# Mutating an antibody Fv against a winged helix-turn-helix protein

The target is a winged helix-turn-helix domain-containing protein from Bacteroidales.

Target sequence: MLKNDIGINAGVIWQILSEQEQLSLREIGELTNYKDVMIFYALGWLAREHKIKFLIREDITYVELVNSFNERYY

Starting Fv, numbered sequentially along each chain: VH: EVQLVQSGAEVKKPGESLKISCKGSGYSFEFYLIGWVRQMPGKGLEWMGMIFPLSGKTRYSPSFQGQVTISADKSITTAYLQWSSLKASDTAMYYCARENHRFSKRTVDPWGQGTLVTVSS VL: DIVMTQTPLSSPVTLGQPASISCRSSQSLLDSRGDNLLSWLQQRPGQPPRLLIYKASNRDSGVPDRFSGSGAGTDFTLKISRVEAEDVGVYYCMQILQVPYTFGGGTKVEIK

Computed backbone of the complex, before any changes:
């Protein structure tokens, strides 16, 4: 089931980012062994949920979690 | 504490199979790469390959591609290095090591204690 | 493959004196984030390798401050400011910029 797979893959990528801090799109592919299209679907899921942000450096796209400072509001 | 504990020394004959293990503890095993390194007697270090246990994805040095199989069982936090048919030239010390891919670190630590494999007729 | 060349092959040193180990790579080890992906490892006699320095200049936790790494691009140096008896062993540089990861040939530090 494609939609269920996207949600699962999004969860996996989110967990990897929480352990690895920041990853390029290529690094996500190398670590997960997901096909590129499934990575993009999962990142779209995470972006829609406001869980990630994208950074571009020297024409490389990086992904990281939306910073954890929001979780420290009192 | 983060540890890698390897299986014990092996004495084998040419043509025999072998699977040695590397058990990780003290960290989220499936989220960190495990690499394998060979050290032939009196020689330096040679990177053989690595595995990401979560996905099972492997990368091999060209020198070792097709010579060994790297695998992992994340349910028991263990990585493996395996030969289907040992050669005398496989006599060496074999280390596993964890690679931390975090951009803030990018380290290779800890290392296992090593597994001595001796292949002689 | 990135070729790593270490010098010297052997470094006999009087206790308390400095040691300096050079590592040269066949291509730049600078990654797209601006980090030099060069590690220094220590292997004491009969022991596994131990991480000393990562990203060319960062000491790993628990590594004495007499060890320091420097350099960038293709040229890197490990220095031991005052060699102690426990520093005897073989030191390796290792690049993790690209697969296959490669090591220098090693430098044996010993007390003369």
């Amino acid at each position: 089931m494609l939609k269920n797979d996207i949600g699962i893959n999004a969860g996996v990528i989110w967990q990897i980012l929480s352990e690895q801090e920041q990853l390029s799109l290529r690094e996500i592919g190398e670590l997960t062994n997901y096909k590129d299209v499934m990575i993009f679907y999962a990142l779209g899921w995470l972006a829609r949920e406001h869980k990630i942000k994208f950074l571009i450096r020297e024409d490389i796209t990086y992904v990281e979690l939306v910073n954890s400072f929001n979780e420290r509001y009192y | 504490e983060v540890q890698l504990v390897q299986s014990g020394a092996e004495v084998k004959k040419p043509g025999e199979s072998l699977k040695i293990s590397c058990k990780g503890s003290g960290y989220s095993f499936e989220f960190y790469l495990i690499g394998w390194v060979r050290q032939m007697p009196g020689k330096g270090l040679e990177w053989m390959g690595m595995i990401f246990p979560l996905s099972g994805k492997t990368r091999y040095s060209p020198s070792f591609q097709g010579q060994v199989t790297i695998s992992a069982d994340k349910s028991i936090t263990t990585a493996y290095l395996q030969w289907s048919s040992l050669k005398a030239s496989d006599t060496a010390m074999y280390y596993c090591a964890r690679e931390n891919h975090r951009f803030s670190k990018r380290t290779v630590d800890p290392w296992g204690q090593g597994t001595l494999v001796t292949v002689s007729s | 493959d990135i070729v790593m060349t270490q010098t010297p092959l052997s470094s006999p040193v009087t206790l308390g004196q400095p040691a300096s180990i050079s590592c040269r790579s066949s291509q730049s080890l600078l990654d797209s984030r601006g980090d030099n992906l060069l590690s220094w490892l220590q292997q004491r006699p009969g022991q596994p390798p131990r991480l000393l320095i990562y990203k060319a200049s960062n000491r790993d936790s628990g590594v004495p401050d007499r060890f320091s790494g420097s350099g960038a691009g293709t040229d890197f140096t490990l220095k031991i400011s005052r060699v102690e008896a426990e520093d005897v062993g073989v030191y390796y540089c290792m690049q993790i910029l690209q697969v296959p990861y490669t090591f220098g040939g090693g430098t044996k530090v010993e007390i003369k």

All structures and effects on binding here are computed predictions, not measurements.

## Heavy Y32K/R102Y

Heavy Tyr32 hydrogen-bonds to target Glu19. Heavy Arg102 lies along target Glu19, Gln20 and Glu21, forming a salt bridge with the last. The prediction is that Y32K/R102Y weakens binding, so the starting design remains the current lead. The mutant cannot be placed reliably on the target, and either mutation could be responsible.

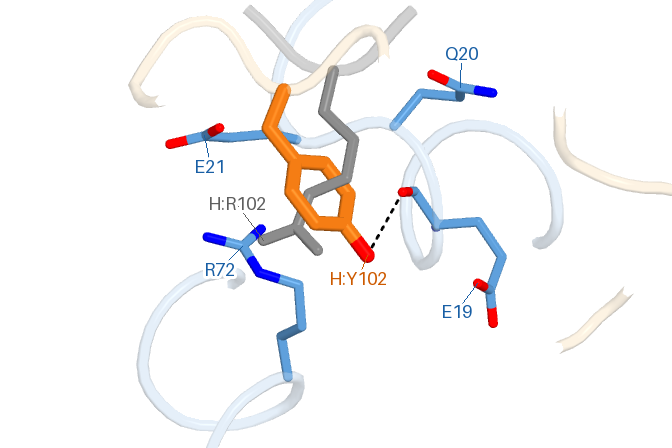
Heavy R102Y, with the old side chain gray, the new one orange, and target Glu19, Gln20, Glu21 and Arg72 blue. The close-ups each come from a single predicted structure, whose polar contacts are dashed; the text goes by what most predictions agree on, which may be fewer bonds.

## Heavy L54H/N100S

Heavy Leu54, in CDR-H2, rests against Val12 and Ile16 on a target helix, while heavy Asn100, in CDR-H3, grazes target Gln20. Carrying L54H/N100S, the binder is expected to attach more firmly, and this mutant becomes the current lead.

The histidine keeps only the Val12 contact, and the serine remains peripheral. Elsewhere, heavy Ser28, Tyr32 and Phe103 gain contacts along target Glu19 to Glu21, while heavy Lys57 and His101 leave target Glu30 and Glu27. A small reseating of the loops may explain the gain.

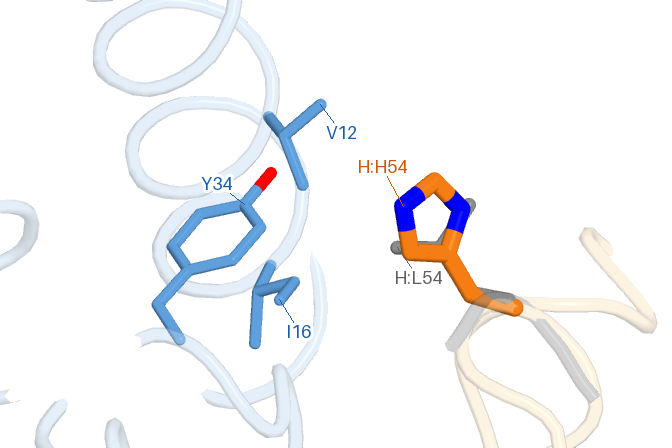
Heavy L54H beside target Val12, Ile16 and Tyr34.

## Heavy K57V/H101L

Heavy Lys57 touches target Asn33, and heavy His101 makes a backbone hydrogen bond to target Gln20. K57V/H101L greatly strengthens predicted binding, and both mutations join the current lead.

The valine still touches Asn33. The leucine keeps the backbone bond and reaches target Leu23 and Leu31, although light Arg33 loses its salt bridge to target Glu27. Burying nonpolar side chains together is a plausible source of the gain, but the valine may contribute too.

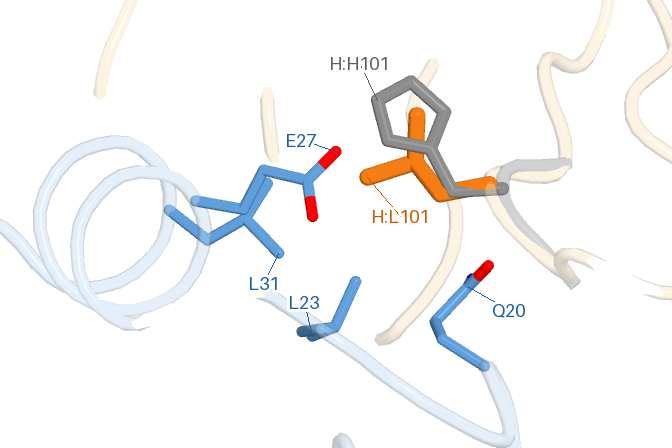
Heavy H101L among target Gln20, Leu23, Glu27 and Leu31.

## Heavy H54V/R102D

Heavy His54 contacts target Val12. Heavy Arg102 now hydrogen-bonds to target Glu19 and Gln20 and lies against Glu21. The predicted verdict on H54V/R102D is a large setback, and neither mutation is kept. No dependable pose emerges, though an aspartate would probably be repelled by this acidic stretch.

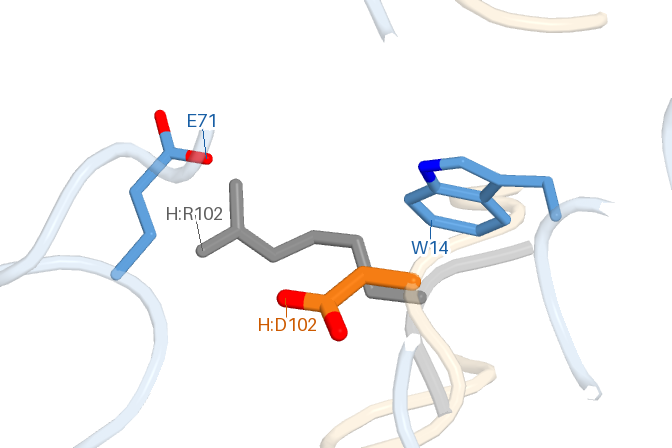
Heavy R102D, with the old binder laid onto the new pose and target Trp14 and Glu71 drawn.

## Heavy Y32F/S104Y

Heavy Tyr32 hydrogen-bonds to the side chain and backbone of target Glu19, and heavy Ser104 hydrogen-bonds to target Glu21. Evaluated for its modelled effect on binding, Y32F/S104Y is unfavorable, so the current lead stands.

The phenylalanine still covers target Glu19 and Gln20 but has no hydroxyl for bonding, and the new tyrosine only brushes Glu21. A new salt bridge from heavy Arg102 to target Glu19 apparently cannot repay the lost hydrogen bonds.

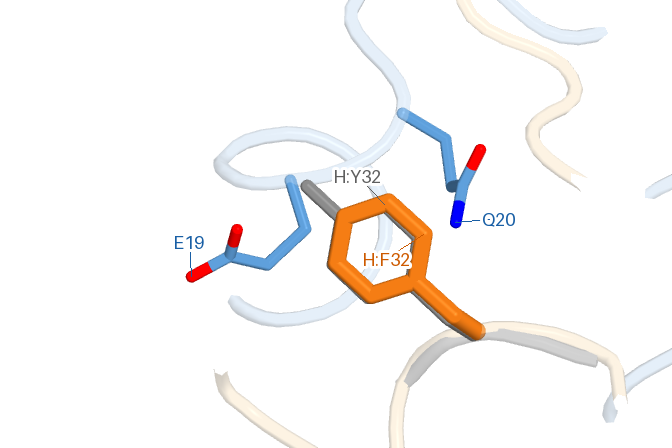
Heavy Y32F next to target Glu19 and Gln20.

## Heavy L101N and light R33Q

Heavy Leu101 nestles against target Leu23 and Leu31. Light Arg33, in CDR-L1, hydrogen-bonds to target Gln22 and leans on Tyr62. The L101N/R33Q mutant looks like a much worse binder than the current lead in the prediction, and is dropped. Its pose is uncertain, but a polar amide seems a poor partner for the target's leucines.

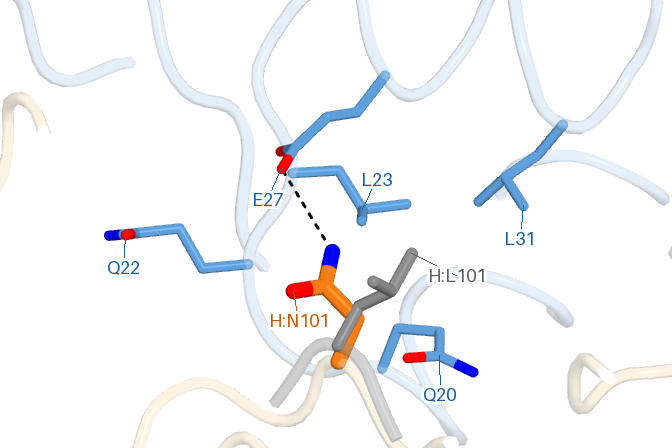
Heavy L101N with target Gln20, Gln22, Leu23, Glu27 and Leu31.

## Heavy F31N/R106K

Heavy Phe31, in CDR-H1, spans Gln15, Ile16 and Glu19 on a target helix, while heavy Arg106 just reaches target Glu27. The expectation is that F31N/R106K sharply weakens binding, and the current lead is retained.

The asparagine keeps the Glu19 contact and a backbone bond to target Gln20, but lets go of Gln15 and Ile16. The lysine gains a salt bridge to Glu27. Losing the ring's broad contact with the helix probably outweighs that charge pair.

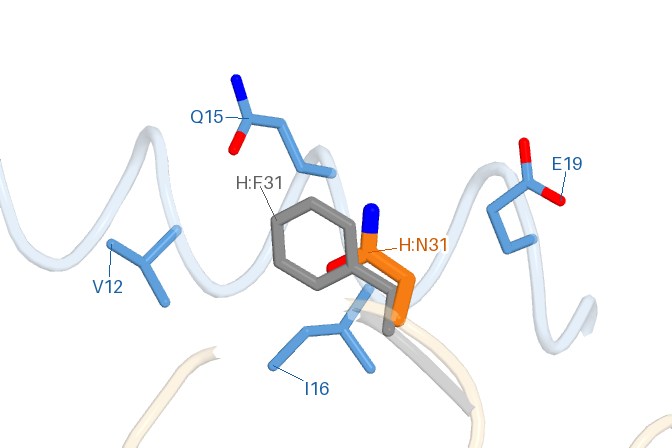
Heavy F31N facing target Val12, Gln15, Ile16 and Glu19.

## Heavy R102K and light R33Q

Heavy Arg102 bonds to the backbone of target Glu19, and light Arg33 engages target Gln22 and Tyr62. With R102K/R33Q, the binder is predicted to attach less firmly, so the pair is set aside.

The lysine loses the Glu19 bond but stays against target Gln20 and Glu21. The glutamine keeps its predecessor's partners and adds a hydrogen bond to target Arg57. These modest changes do not clearly explain the decline.

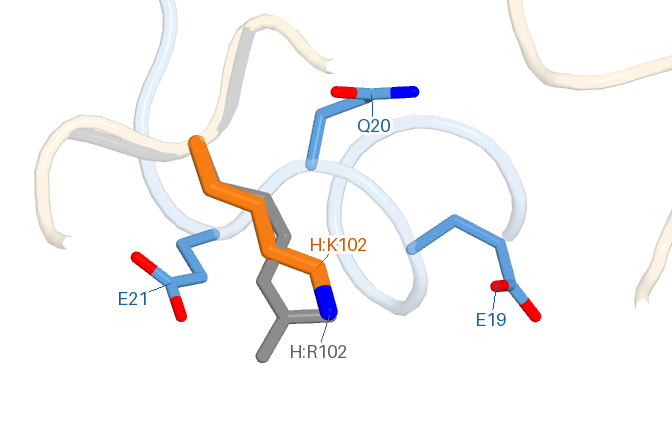
Heavy R102K alongside target Glu19, Gln20 and Glu21.

## Heavy S28D/V57I

Heavy Ser28 hydrogen-bonds to target Glu19, and heavy Val57 touches target Asn33. S28D/V57I greatly weakens computed binding and is not carried forward. The isoleucine preserves the Asn33 contact, whereas the aspartate replaces a hydrogen bond with a negative charge close to Glu19. Repulsion between the carboxylates is the likelier cause.

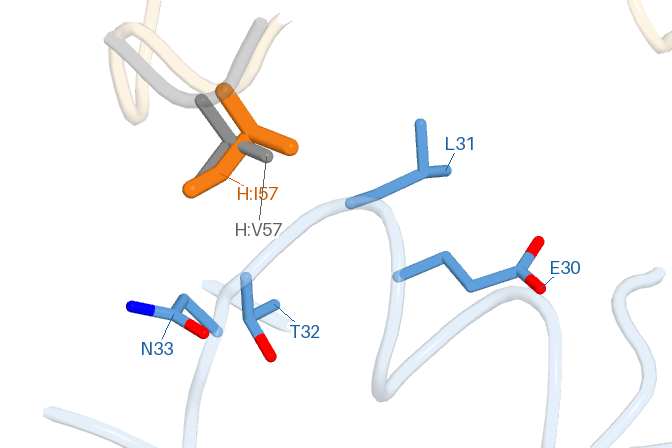
Heavy V57I near target Glu30, Leu31, Thr32 and Asn33.

## Heavy S28Q/R102K

Heavy Ser28 and Arg102 both hydrogen-bond to target Glu19. In summary, S28Q/R102K is a roughly neutral change in predicted binding, and the current lead stays.

Those bonds disappear, but the glutamine still touches Glu19 and the lysine holds target Gln20 and Glu21. Unless the mutations offset each other, both seem tolerated. That casts suspicion on light R33Q in the earlier R102K/R33Q mutant, and suggests that the trouble with heavy Asp28 is its charge.

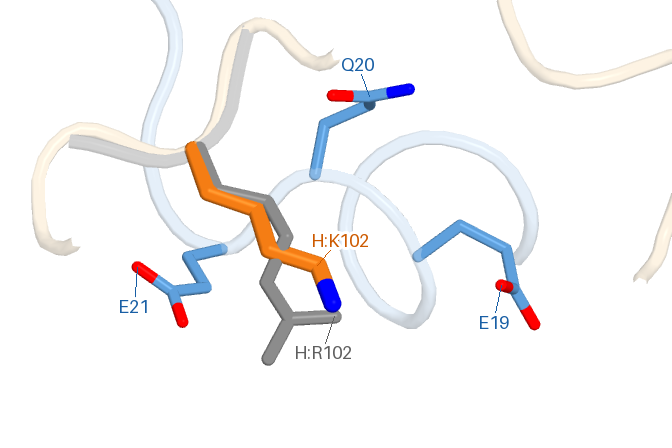
Heavy R102K with target Glu19, Gln20 and Glu21.

## Heavy Y32E/S104Y

Heavy Tyr32 sits over target Glu19 and Gln20, and heavy Ser104 bonds to target Glu21. The computed assessment of Y32E/S104Y is strongly unfavorable for binding, and the mutant is discarded.

There is no trustworthy pose to inspect. However, this mutant differs from the less damaging Y32F/S104Y only at heavy position 32, so glutamate appears worse there than phenylalanine. Presumably it both sacrifices the ring and repels Glu19.

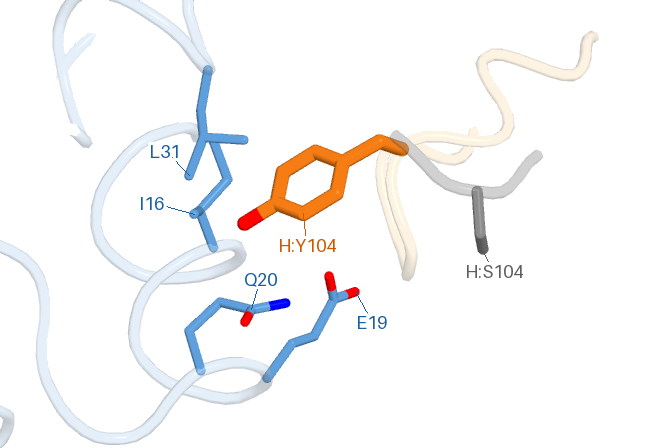
Heavy S104Y, with the old binder laid onto the new pose and target Ile16, Glu19, Gln20 and Leu31 drawn.

## Heavy F31T/V57H

Heavy Phe31 covers target Gln15, Ile16 and Glu19, while heavy Val57 meets target Asn33. As modelled, F31T/V57H looks like a far poorer binder than the current lead, which is kept. Its position on the target is unresolved. As with F31N, a small side chain may fail to cover the helix, though the histidine could share the blame.

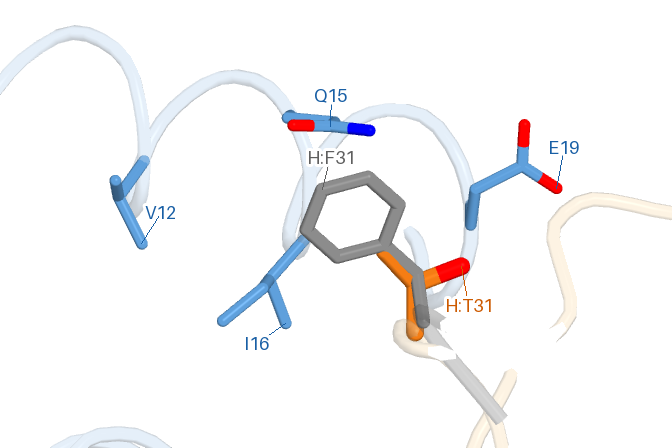
Heavy F31T beside target Val12, Gln15, Ile16 and Glu19.

## Heavy S100G/L101I

Heavy Ser100 skims target Gln20, and heavy Leu101 fits against target Leu23 and Leu31. The prediction is that S100G/L101I weakens binding severely, so neither mutation is adopted.

The glycine still skims Gln20, and the isoleucine keeps the leucine's contacts while adding target Glu27. Heavy Tyr32 loses its contact with Gln20, but this hardly explains so large a drop. Glycine may loosen CDR-H3, or the beta-branched isoleucine may strain it.

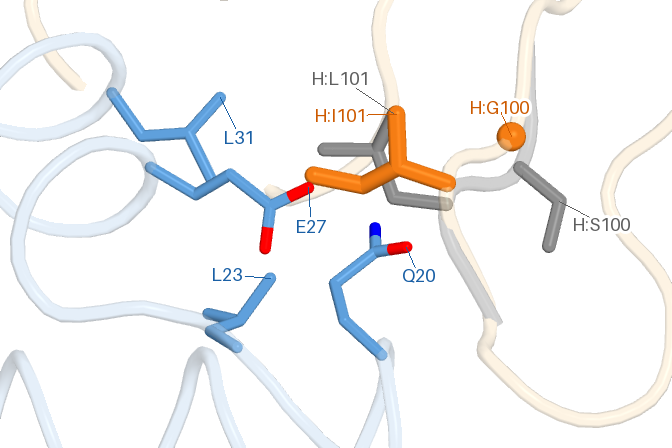
Heavy S100G/L101I among target Gln20, Leu23, Glu27 and Leu31.

## Heavy Y32S/V57T

Heavy Tyr32 both covers and bonds to target Glu19, and heavy Val57 rests on target Asn33. Carrying Y32S/V57T, the binder is expected to hold less firmly, leaving the current lead in place.

The serine still hydrogen-bonds to Glu19 but loses the ring's packing and the bond to the target backbone. The threonine only grazes target Glu30, Leu31 and Asn33. Heavy Arg102 trades its backbone bond to target Gln20 for a salt bridge with Glu19. A hydroxyl alone seems an incomplete substitute for tyrosine, though looser contact by the threonine may also matter.

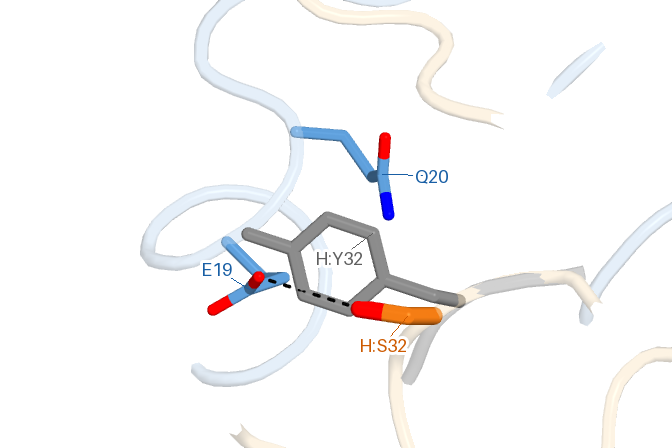
Heavy Y32S next to target Glu19 and Gln20.

## Heavy L101Y/R102L

Heavy Leu101 contacts target Leu23 and Leu31, and heavy Arg102 follows target Glu19 to Glu21. L101Y/R102L greatly weakens predicted binding and is rejected.

The tyrosine keeps the old contacts, adds packing against target Gln20 and Glu27, and hydrogen-bonds to Glu30. Light Arg33 also regains its salt bridge to target Glu27. However, heavy Leu102 cannot replace the arginine's bond to target Glu19, and heavy Ser28 and Tyr32 lose part of their hold on that residue. The grip around Glu19 may matter more than the added contacts.

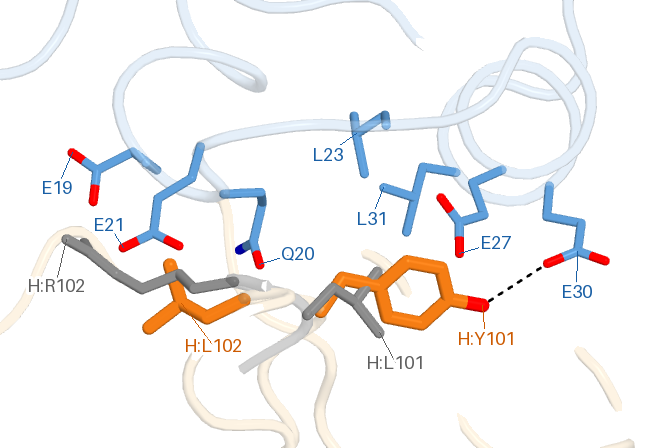
Heavy L101Y/R102L with target Glu19, Gln20, Glu21, Leu23, Glu27, Glu30 and Leu31.

## Heavy F103S and light R33Q

Heavy Phe103 lies over target Glu21 and Gln22, and light Arg33 bonds to that same Gln22. For predicted binding, F103S/R33Q amounts to a setback, and the current lead is unchanged.

The serine keeps a backbone bond to Glu21 and swaps the ring's packing for a side-chain hydrogen bond. The glutamine retains only target Tyr62. Both positions thus release Gln22, which may account for the loss.

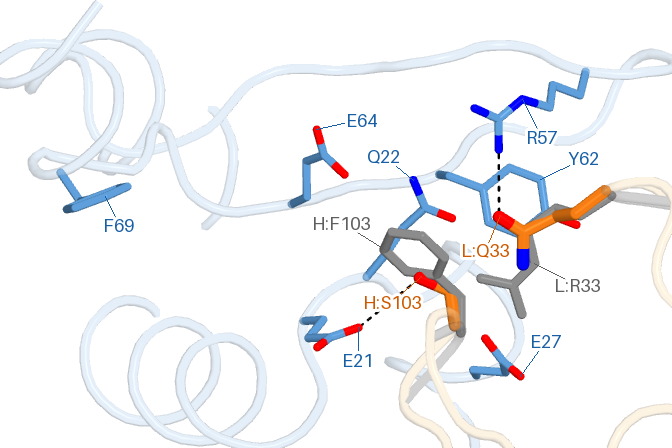
Light R33Q and heavy F103S near target Glu21, Gln22, Glu27, Arg57 and Tyr62.

## Heavy R102N and light R33Y

Heavy Arg102 runs along target Glu19 to Glu21, while light Arg33 meets target Gln22 and Tyr62. Judged by its computed effect on binding, R102N/R33Y is highly unfavorable and is not kept. No reliable arrangement is found. Removing both positive charges opposite an acidic surface is one possible reason.

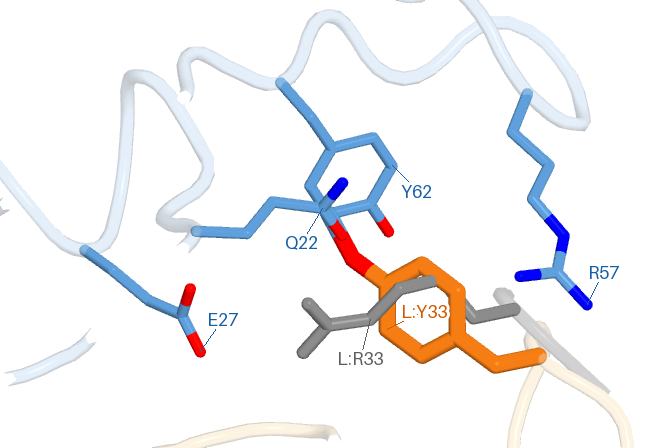
Light R33Y with target Gln22, Glu27, Arg57 and Tyr62.

## Heavy F103R/R106S

Heavy Phe103 covers target Glu21 and Gln22, and heavy Arg106 lightly touches target Glu27. In the prediction, F103R/R106S looks like a better binder than the current lead and replaces it.

The new arginine keeps only the backbone bond to Glu21, and the serine has no persistent target contact, so the contacts do not explain the gain. A positive charge may simply be better placed near Glu21.

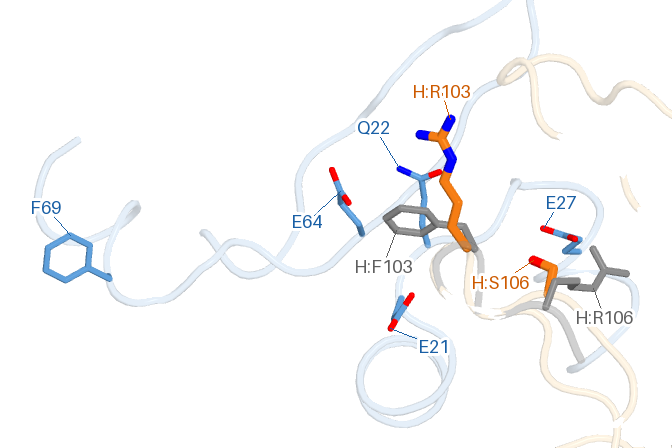
Heavy F103R/R106S with target Glu21, Gln22, Glu27, Glu64 and Phe69.

## Heavy L54H/K57V/N100S/H101L/F103R/R106S

The best design overall combines these heavy-chain mutations with the original light chain. It has a confidently modelled interface and is predicted to bind far better than the start.

Final Fv: VH: EVQLVQSGAEVKKPGESLKISCKGSGYSFEFYLIGWVRQMPGKGLEWMGMIFPHSGVTRYSPSFQGQVTISADKSITTAYLQWSSLKASDTAMYYCARESLRRSKSTVDPWGQGTLVTVSS VL: DIVMTQTPLSSPVTLGQPASISCRSSQSLLDSRGDNLLSWLQQRPGQPPRLLIYKASNRDSGVPDRFSGSGAGTDFTLKISRVEAEDVGVYYCMQILQVPYTFGGGTKVEIK

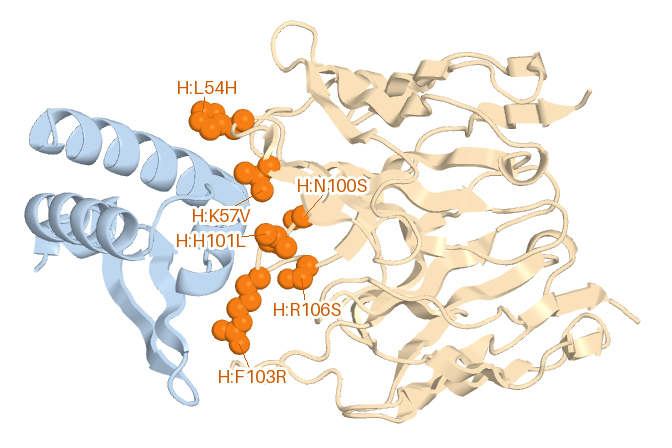
The whole final complex, with the target pale blue, the binder pale orange, and side chains that differ from the start as orange spheres.

The predictions favor a binder that grips target Glu19 to Glu21 with hydrogen bonds and covers the neighboring nonpolar surface. In CDR-H1, that means an aromatic ring at heavy 31 against the helix and tyrosine at heavy 32 for both ring and hydroxyl. In CDR-H3, it means leucine at heavy 101 against target Leu23 and Leu31, a long positive side chain at heavy 102, and a small hydrogen-bonding residue at heavy 104. Arginine at heavy 103 is favored together with serine at heavy 106, and light 33 seems best left as arginine.

Heavy Leu33 and Phe52 also cover target Leu31, heavy Arg59 pairs with target Glu30, and light Ser32 bonds to target Tyr62, although no mutant tests these positions.

The predictions disfavor acidic residues at heavy 28, 32 and 102, small polar replacements for the CDR-H1 rings, and polar, beta-branched or aromatic substitutes for heavy Leu101. Because the mutations come in pairs, these single-position preferences remain inferences.